Student: A phenylalanine sits on a helix at this site, with a nanobody's tryptophan modelled against it. The target is a nuclear transport factor 2 family protein from Actinomycetes, possibly a single domain.

Target sequence: MTDHSTPQDSTTAGGLFGGGGHVGGGATGGTRAAAHTGPDTDTAIVAARSAQLYYRYARAVDDHDYEALRAMVTDDVKMTRADGTREGVEAFLDVYRAFTAQAIPSSKHVVTNILATRAAAGEIHTQAYFEASMFGVESTRVIVGHYDDIHVERDGRLLLAHKIITVDRVLTLPAAEASYVNVGSTAAADGADA

Starting nanobody: QVQLVESGGGLVQPGGSLRLSCAASGFTISKWAMSWVRQAPGEGFEWVSSIVGDIIYFDGDSAKGRFTTSRDDAKNTLYLQMSNLQPEDTGVYYCATSDDGWLAWVPTSWGQGTQVTVSS

This is the structural model for those sequences.
């Protein structure tokens, strides 16, 4: 049932995430900054700055660090998922507070394949893959999907203005074990490992 | 053996009210993520609200303020109180859940739905 919404949402831009080319029209000619040699250098700098925001976000989510999350977003931040769009800092944080209320023992969000394109002045449109492992007591869920985020410049800092989350696949695996630790102990492995 | 049974739908005039119920069995609803989802004729699914614990982390009707999501833990039942109903609210209303709060917006179980029809 949910799969009907998620796939359609992820394809709304036809030619979707391959359509950008990310050579944005500001690259050539008289608008280039001579000191920095042009669009490939600017693209790399923009991508590196956006990647740091993605990495800090992923760590803050995994650490349940709501104050770090608050510090990363604009006052009017939006988050869009298959269930719809929510607006504002408190609605944004409530997503992560809800996850904490479920007492999921631990998670790891990995963000990679980050592409970033400078759009309007101060806006950076980004695409990224993510993989989030949720280590529950009885099972592990691995969520595979992508982000389409707008990052904005405010006083020399990048902030998140809009996060669009698309889930492509969810894998359910047995509960994870620390297999390298306690190799000879089967009793300790029966869900005791956090 | 998770089961979700919706009830309380029906025919109502514009401006009317309905209270939908979702009776759950096979799990404790206060510990799982729960959602109300609706489908209008010929349309895709639209999330109405989502709750886990005491946190409503999605409310698609928040700008209009017509719908209230709540639950009664003693009865293991989720509720949707709808007021000032309009024809565009017509559809089948589903209760949905996930046994993993991280995936509240990716339900693993659905009820069969209850029909809500708003017409004069």
């Amino acid at each position: 049932m949910t799969d009907h919404s998620t796939p359609q949402d992820s394809t709304t831009a036809g030619g979707l995430f391959g359509g950008g080319g990310h050579v944005g029209g500001g690259a050539t000619g008289g608008t280039r900054a001579a000191a920095h040699t042009g669009p490939d250098t600017d693209t790399a700098i923009v991508a590196a700055r956006s990647a740091q925001l993605y990495y800090r976000y992923a760590r803050a989510v995994d650490d349940h660090d709501y104050e770090a999350l608050r510090a990363m977003v604009t006052d009017d931040v939006k988050m869009t998922r298959a269930d719809g769009t929510r607006e504002g800092v408190e609605a944004f944080l409530d997503v992560y507070r809800a996850f904490t209320a479920q007492a999921i023992p631990s998670s790891k969000h990995v963000v990679t394949n980050i592409l970033a394109t400078r759009a309007a002045a101060g806006e950076i449109h980004t695409q990224a893959y993510f993989e989030a492992s949720m280590f529950g007591v009885e099972s592990t869920r691995v969520i595979v999907g992508h982000y389409d985020d707008i990052h904005v410049e405010r006083d020399g800092r990048l902030l998140l203005a809009h996060k669009i989350i698309t889930v492509d696949r969810v894998l359910t695996l047995p509960a994870a074990e620390a297999s390298y630790v306690n190799v000879g102990s089967t009793a300790a492995a029966d869900g005791a490992d956090a | 053996q998770v089961q979700l049974v919706e009830s309380g739908g029906g025919l109502v005039q514009p401006g009317g009210s309905l209270r939908l119920s979702c009776a759950a069995s096979g799990f404790t609803i206060s510990k799982w993520a729960m959602s109300w989802v609706r489908q209008a004729p010929g349309e895709g699914f639209e999330w109405v609200s989502s709750i886990v614990g005491d946190i409503i982390y999605f409310d698609g009707d928040s700008a209009k303020g017509r719908f209230t999501t709540s639950r009664d833990d003693a009865k293991n039942t989720l509720y949707l109180q709808m007021s000032n109903l309009q024809p565009e609210d017509t559809g089948v209303y589903y209760c949905a859940t996930s046994d993993d709060g991280w995936l509240a917006w990716v339900p693993t179980s659905w009820g069969q739905g209850t029909q809500v029809t708003v017409s004069s």

How does the binder sit, numbering each chain sequentially?

Tutor: All structures and outcomes here are computed, not measured, and may be mistaken. Its CDR2 loop lies across the target's D94 to Q102 helix and the D83 to R86 stretch. In CDR3, W102 meets that phenylalanine, the target's F99. Each trial is compared with the reference, the best design so far.

Student: The first trial changes I to T at position 55, F to I at 58 and D to A at 100. What happens?

Tutor: It is a far poorer predicted binder. In CDR2, I55 lies against the target's D94 and R97, and F58 covers its D83, G84 and R86. Neither smaller replacement holds a steady contact, and the pose shifts, although the binder's A100 reaches the target's M134.

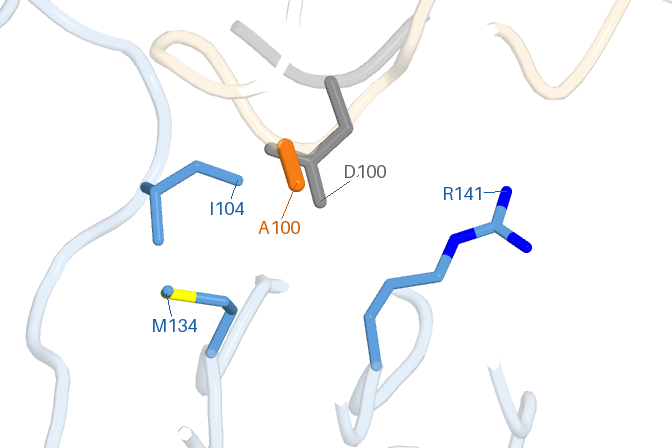
D to A at position 100 beside I104, M134 and R141, with the old side chain gray, the new one orange and target residues blue. Each close-up shows one of several predicted models, with close polar atoms joined by dashes; some don't hold up in repeat predictions, and the text doesn't count them.

Student: What about K to V at position 31, F to Y at 58 and P to K at 107?

Tutor: That underperforms badly in silico. The binder docks differently, losing CDR1's backbone hydrogen bond from position 31 to the target's Q102, along with the contacts at 58. Position 107 has no lasting contact either way.

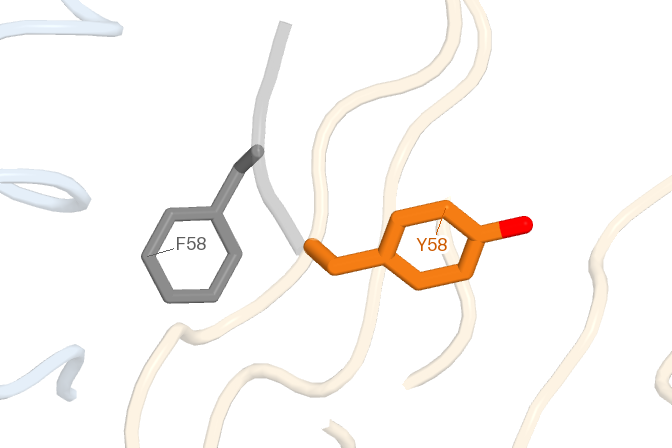
F to Y at position 58, with the old binder overlaid on the new pose and no target residue near enough to draw.

Student: Within CDR3, D to F at position 99, L to F at 103 and V to L at 106?

Tutor: The set is computed to be very unfavorable, and its placement is unreliable. The binder's D99 forms a salt bridge with the target's R141, which phenylalanine cannot do. Its L103 nestles against the target's I143 and V170, where a ring might fit poorly.

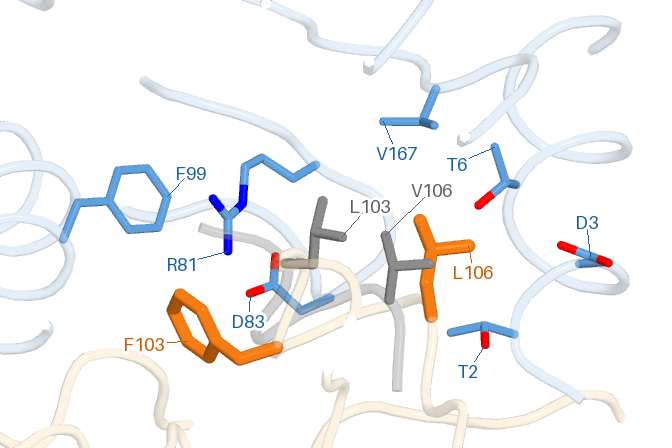
L to F at position 103 and V to L at 106, overlaid on the earlier pose near the target's R81, D83, F99 and V167.

Student: And V to T at position 52, I to L at 55 and F to R at 58?

Tutor: By the model, it is much less likely to bind, with no trustworthy pose. The binder's V52 normally touches the target's A98 and Q102. Threonine adds polarity there, and arginine at 58 could repel the target's R86, but both explanations are guesses.

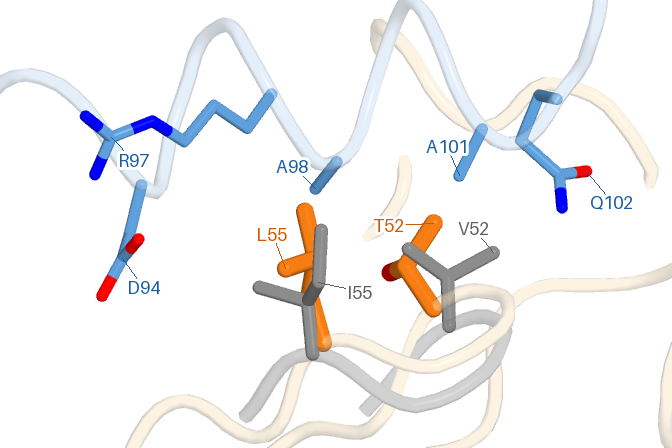
I to L at position 55 and V to T at 52, overlaid on the earlier pose beside the target's D94, R97, A98 and Q102.

Student: Next come K to R at position 31, A to L at 33 and G to V at 101.

Tutor: This outperforms in silico and becomes the reference. The binder's V101 keeps glycine's backbone hydrogen bond to the target's Q102 and adds a side chain against its A98, F99 and Q102. Filling that space plausibly helps, though the three changes share the credit. In CDR1, R31 loses the backbone bond and L33 only grazes the target. Elsewhere, the binder's Y57 gains a hydrogen bond to the target's R81, and its D99 trades the salt bridge for a backbone bond to Q102, leaving its D100 paired with R141.

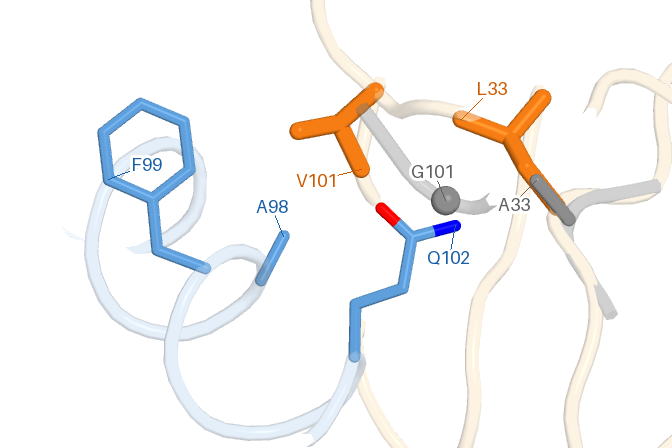
G to V at position 101 and A to L at 33 near the target's A98, F99 and Q102, with the old binder overlaid on the new pose.

Student: From there, L to V at position 33, Y to H at 57 and F to M at 58?

Tutor: It is markedly inferior by the score. The binder's Y57 hydrogen-bonds to the target's R81 and, through the backbone, to R86, while resting on V95 and A98. Histidine merely leans on R86, and M58 finds no stable partner. V33 stays peripheral, so the CDR2 losses seem the likelier cause.

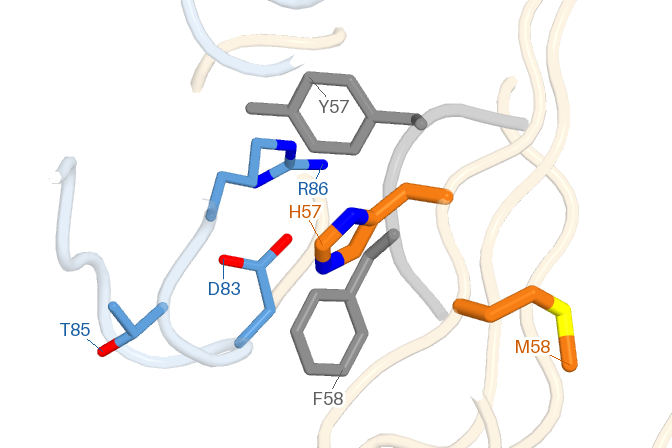
Y to H at position 57 and F to M at 58 near the target's D83, T85 and R86, with the old binder overlaid on the new pose.

Student: How about Y to F at position 57, F to Y at 58 and D to N at 100?

Tutor: That is a poorer predicted binder. F57 retains the packing but has no hydroxyl to bond with the target's R81, and Y58 lets go of the target's D83. Neutral N100 gives up the R141 salt bridge, although the binder's D99 takes it over. Small losses may be adding up.

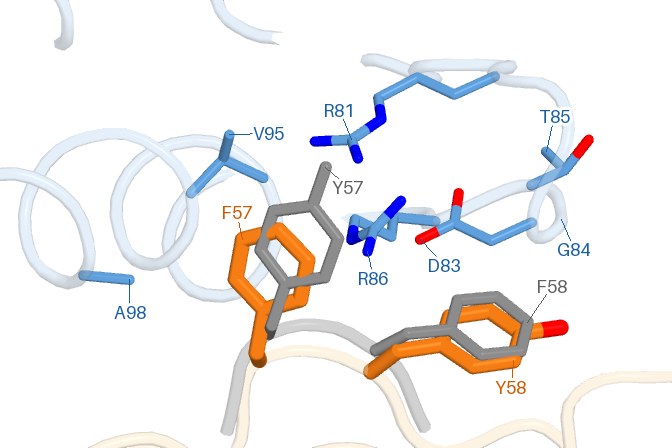
Y to F at position 57 and F to Y at 58 among the target's R81, D83, G84, R86, V95 and A98.

Student: Suppose we change F to A at position 58, D to N at 99 and W to D at 102.

Tutor: It underperforms heavily in silico, and the pose is uncertain. The reference's W102 spans the target's F99, I104, M134, R141 and I143. A small, charged aspartate probably suits that mostly greasy surface poorly, but the ring at 58 and the charge at 99 vanish too.

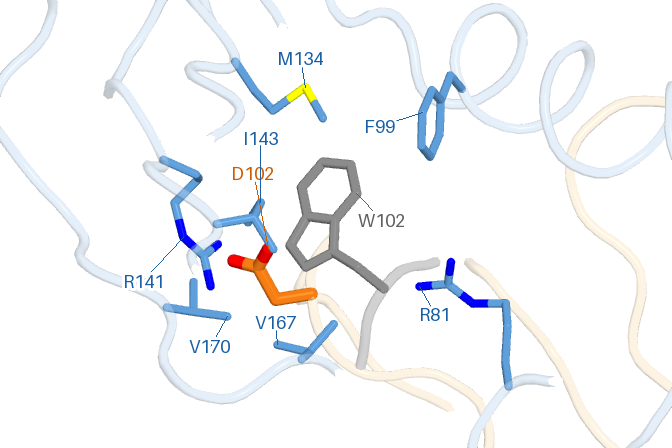
W to D at position 102, overlaid on the earlier pose beside the target's F99, M134, R141 and I143.

Student: What of V to W at position 52, Y to L at 57 and F to G at 58?

Tutor: This is computed to be strongly unfavorable. W52 reaches more of the target's helix, touching A98, A101 and Q102, but the pose moves. L57 loses the bonds to the target's R81 and R86, and G58 hardly meets anything. New backbone bonds nearby apparently do not compensate.

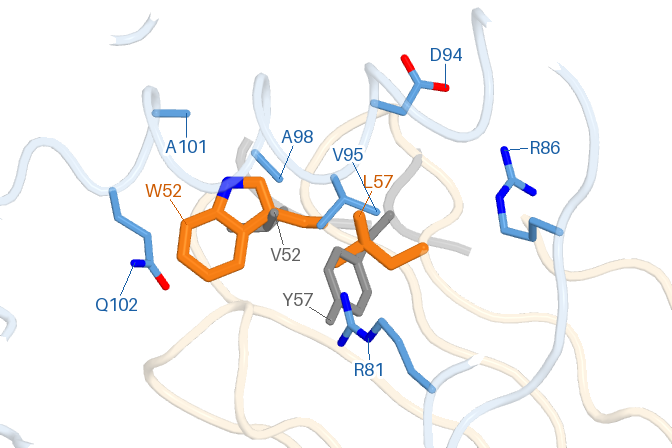
Y to L at position 57 and V to W at 52 near the target's R81, R86, V95, A98 and Q102.

Student: And Y to L at position 57, with D to R at 99 and D to N at 100?

Tutor: The model makes it far less likely to bind. L57 keeps the backbone bond to the target's R86 and the packing on V95 and A98, but cannot hydrogen-bond to R81. The binder's R99 loses the bond to the target's Q102, and no acid remains at 99 or 100 to pair with R141.

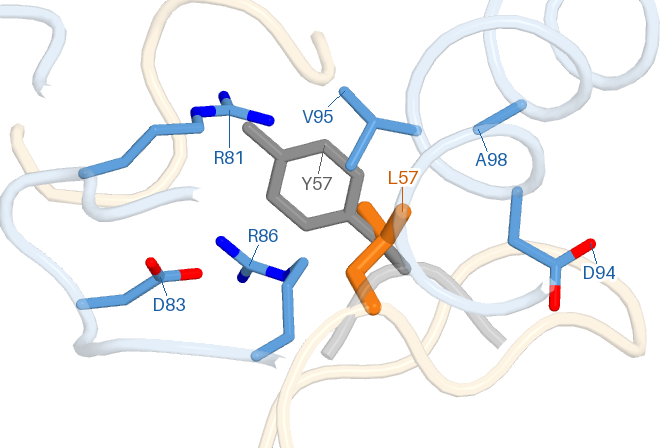
Y to L at position 57 beside the target's R81, R86, V95 and A98.

Student: Then I to Y at position 56, D to Y at 99 and D to R at 100?

Tutor: It is greatly inferior by the score, without a dependable pose. The binder's I56 only brushes the target's D94, so it has little contact to lose. Removing both acids and placing arginine near the target's R141 may turn attraction into repulsion.

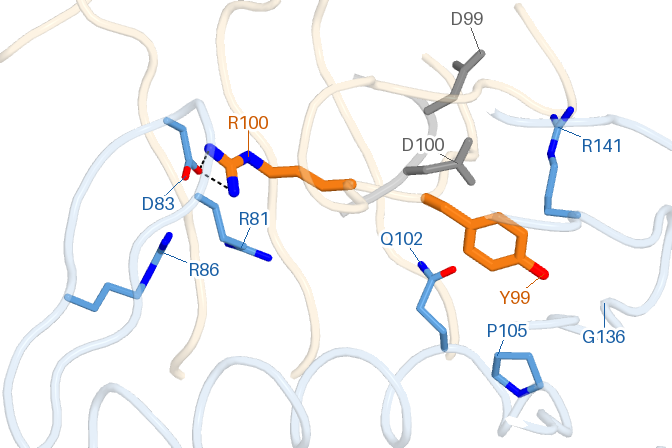
D to R at position 100 and D to Y at 99 near the target's R81, Q102 and R141.

Student: What does V to W at position 52 do alone?

Tutor: It gives a much poorer predicted binder, whose placement is doubtful. Valine sits against the target's A98, and tryptophan may be too bulky there, which would also fit the shifted pose in its earlier trial.

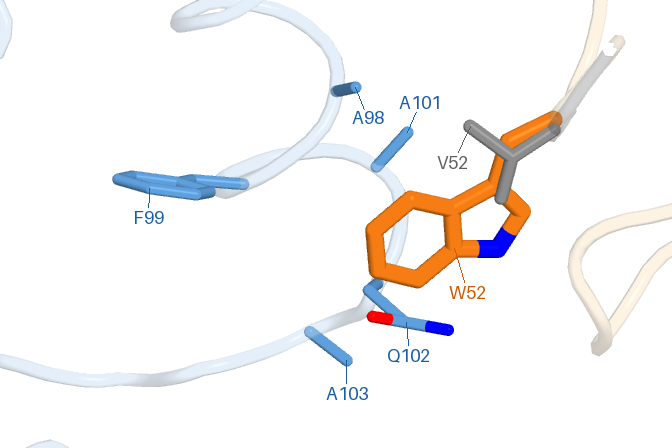
V to W at position 52, overlaid on the earlier pose beside the target's A98, A101 and Q102.

Student: Consider I to F at position 55, I to L at 56 and L to P at 103.

Tutor: Together they underperform severely in silico, and no convincing pose emerges. The binder's I55 fits along the target's D94, R97 and A98, and its L103 touches V170. A ring could disturb the first fit, and proline could distort CDR3.

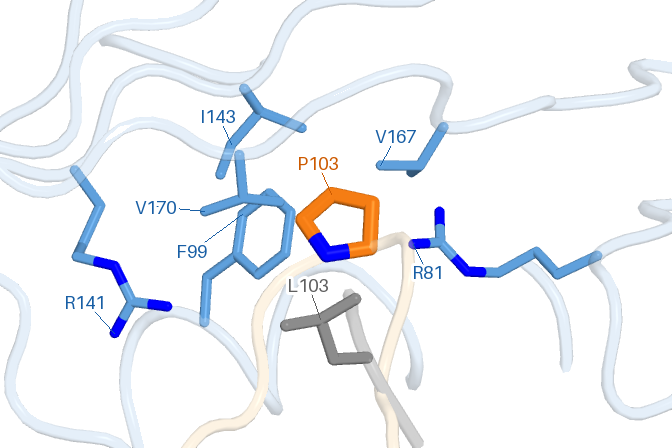
L to P at position 103, overlaid on the earlier pose near the target's I143, V167 and V170.

Student: How do I to H at position 56, V to Q at 101 and W to Q at 102 fare?

Tutor: They are computed to be highly unfavorable, and the docking is unsettled. The binder's V101 and W102 both cover the target's F99. Two polar amides presumably make a poor substitute for that hydrophobic cover.

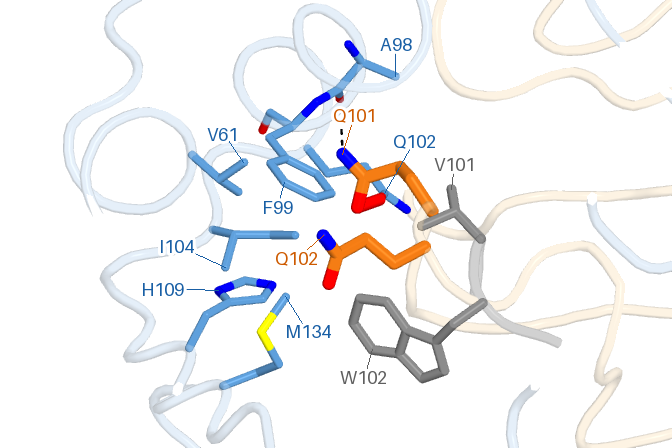
W to Q at position 102 and V to Q at 101 near the target's A98, F99, I104 and M134.

Student: And S to D at position 98?

Tutor: It is about level by the score, so the reference stays. Either residue at this CDR3 position just skims the target's Q102. The binder's R31 gains a backbone bond to Q102, while its W105 loses touch with the target's V167.

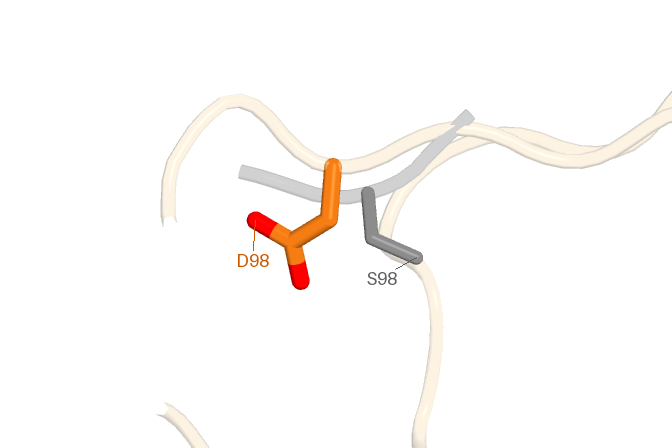
S to D at position 98, with no target residue near enough to draw.

Student: What about Y to Q at position 57?

Tutor: That is a better predicted binder, and the change is kept. Glutamine preserves the bonds to the target's R81 and R86 and the packing on V95 and A98, and adds a hydrogen bond to V95's backbone. The binder's L103 also picks up the target's V167. An amide both donates and accepts hydrogen bonds, which likely suits this spot. Histidine, phenylalanine and leucine all miss the R81 bond, though each comes with other changes.

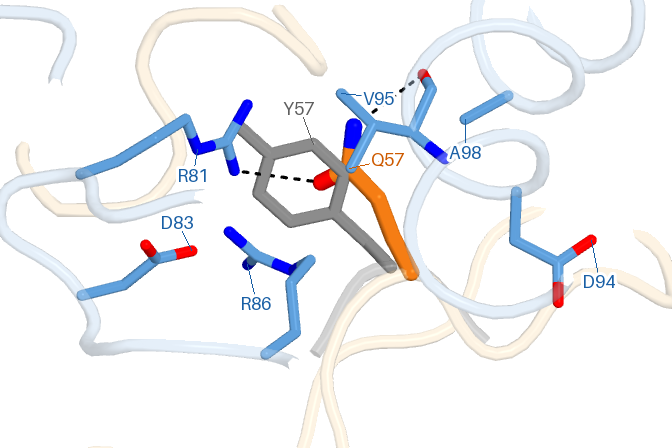
Y to Q at position 57 beside the target's R81, R86, V95 and A98.

Student: Which design is best overall?

Tutor: This last one, with R31, L33, Q57 and V101 carried forward. It is far superior to the start by the score, and its interface is confidently predicted.

Final sequence: QVQLVESGGGLVQPGGSLRLSCAASGFTISRWLMSWVRQAPGEGFEWVSSIVGDIIQFDGDSAKGRFTTSRDDAKNTLYLQMSNLQPEDTGVYYCATSDDVWLAWVPTSWGQGTQVTVSS

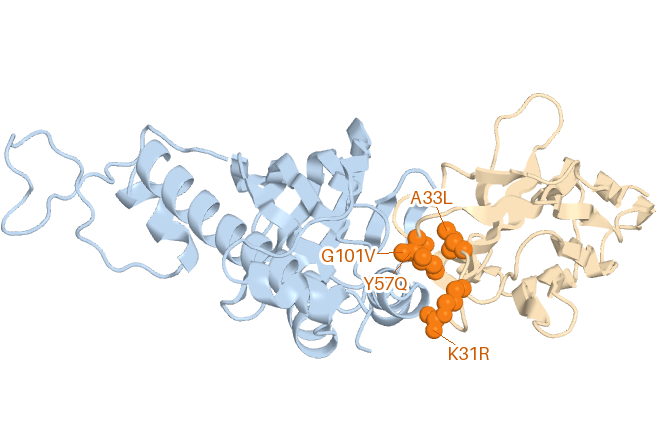
The final complex, with the target pale blue, the binder pale orange and side chains differing from the start as orange spheres.

Student: So what does this target want?

Tutor: The predictions favor a hydrophobic CDR3: valine at 101 and tryptophan at 102 over the target's F99, leucine at 103 against its V167 and V170, and tryptophan at 105 along its R81 to D83. They also favor an acid at 99 or 100 facing the target's R141.

In CDR2, they favor compact valine at 52 and isoleucine at 55 against the target's helix, glutamine at 57 bonding to its R81 and V95, and phenylalanine at 58 over its D83, G84 and R86.

They argue against tryptophan at 52, polar residues at 101 and 102, removing both acids, and replacing F58. Only the first of those warnings rests on an isolated change; the others are inferred from combinations.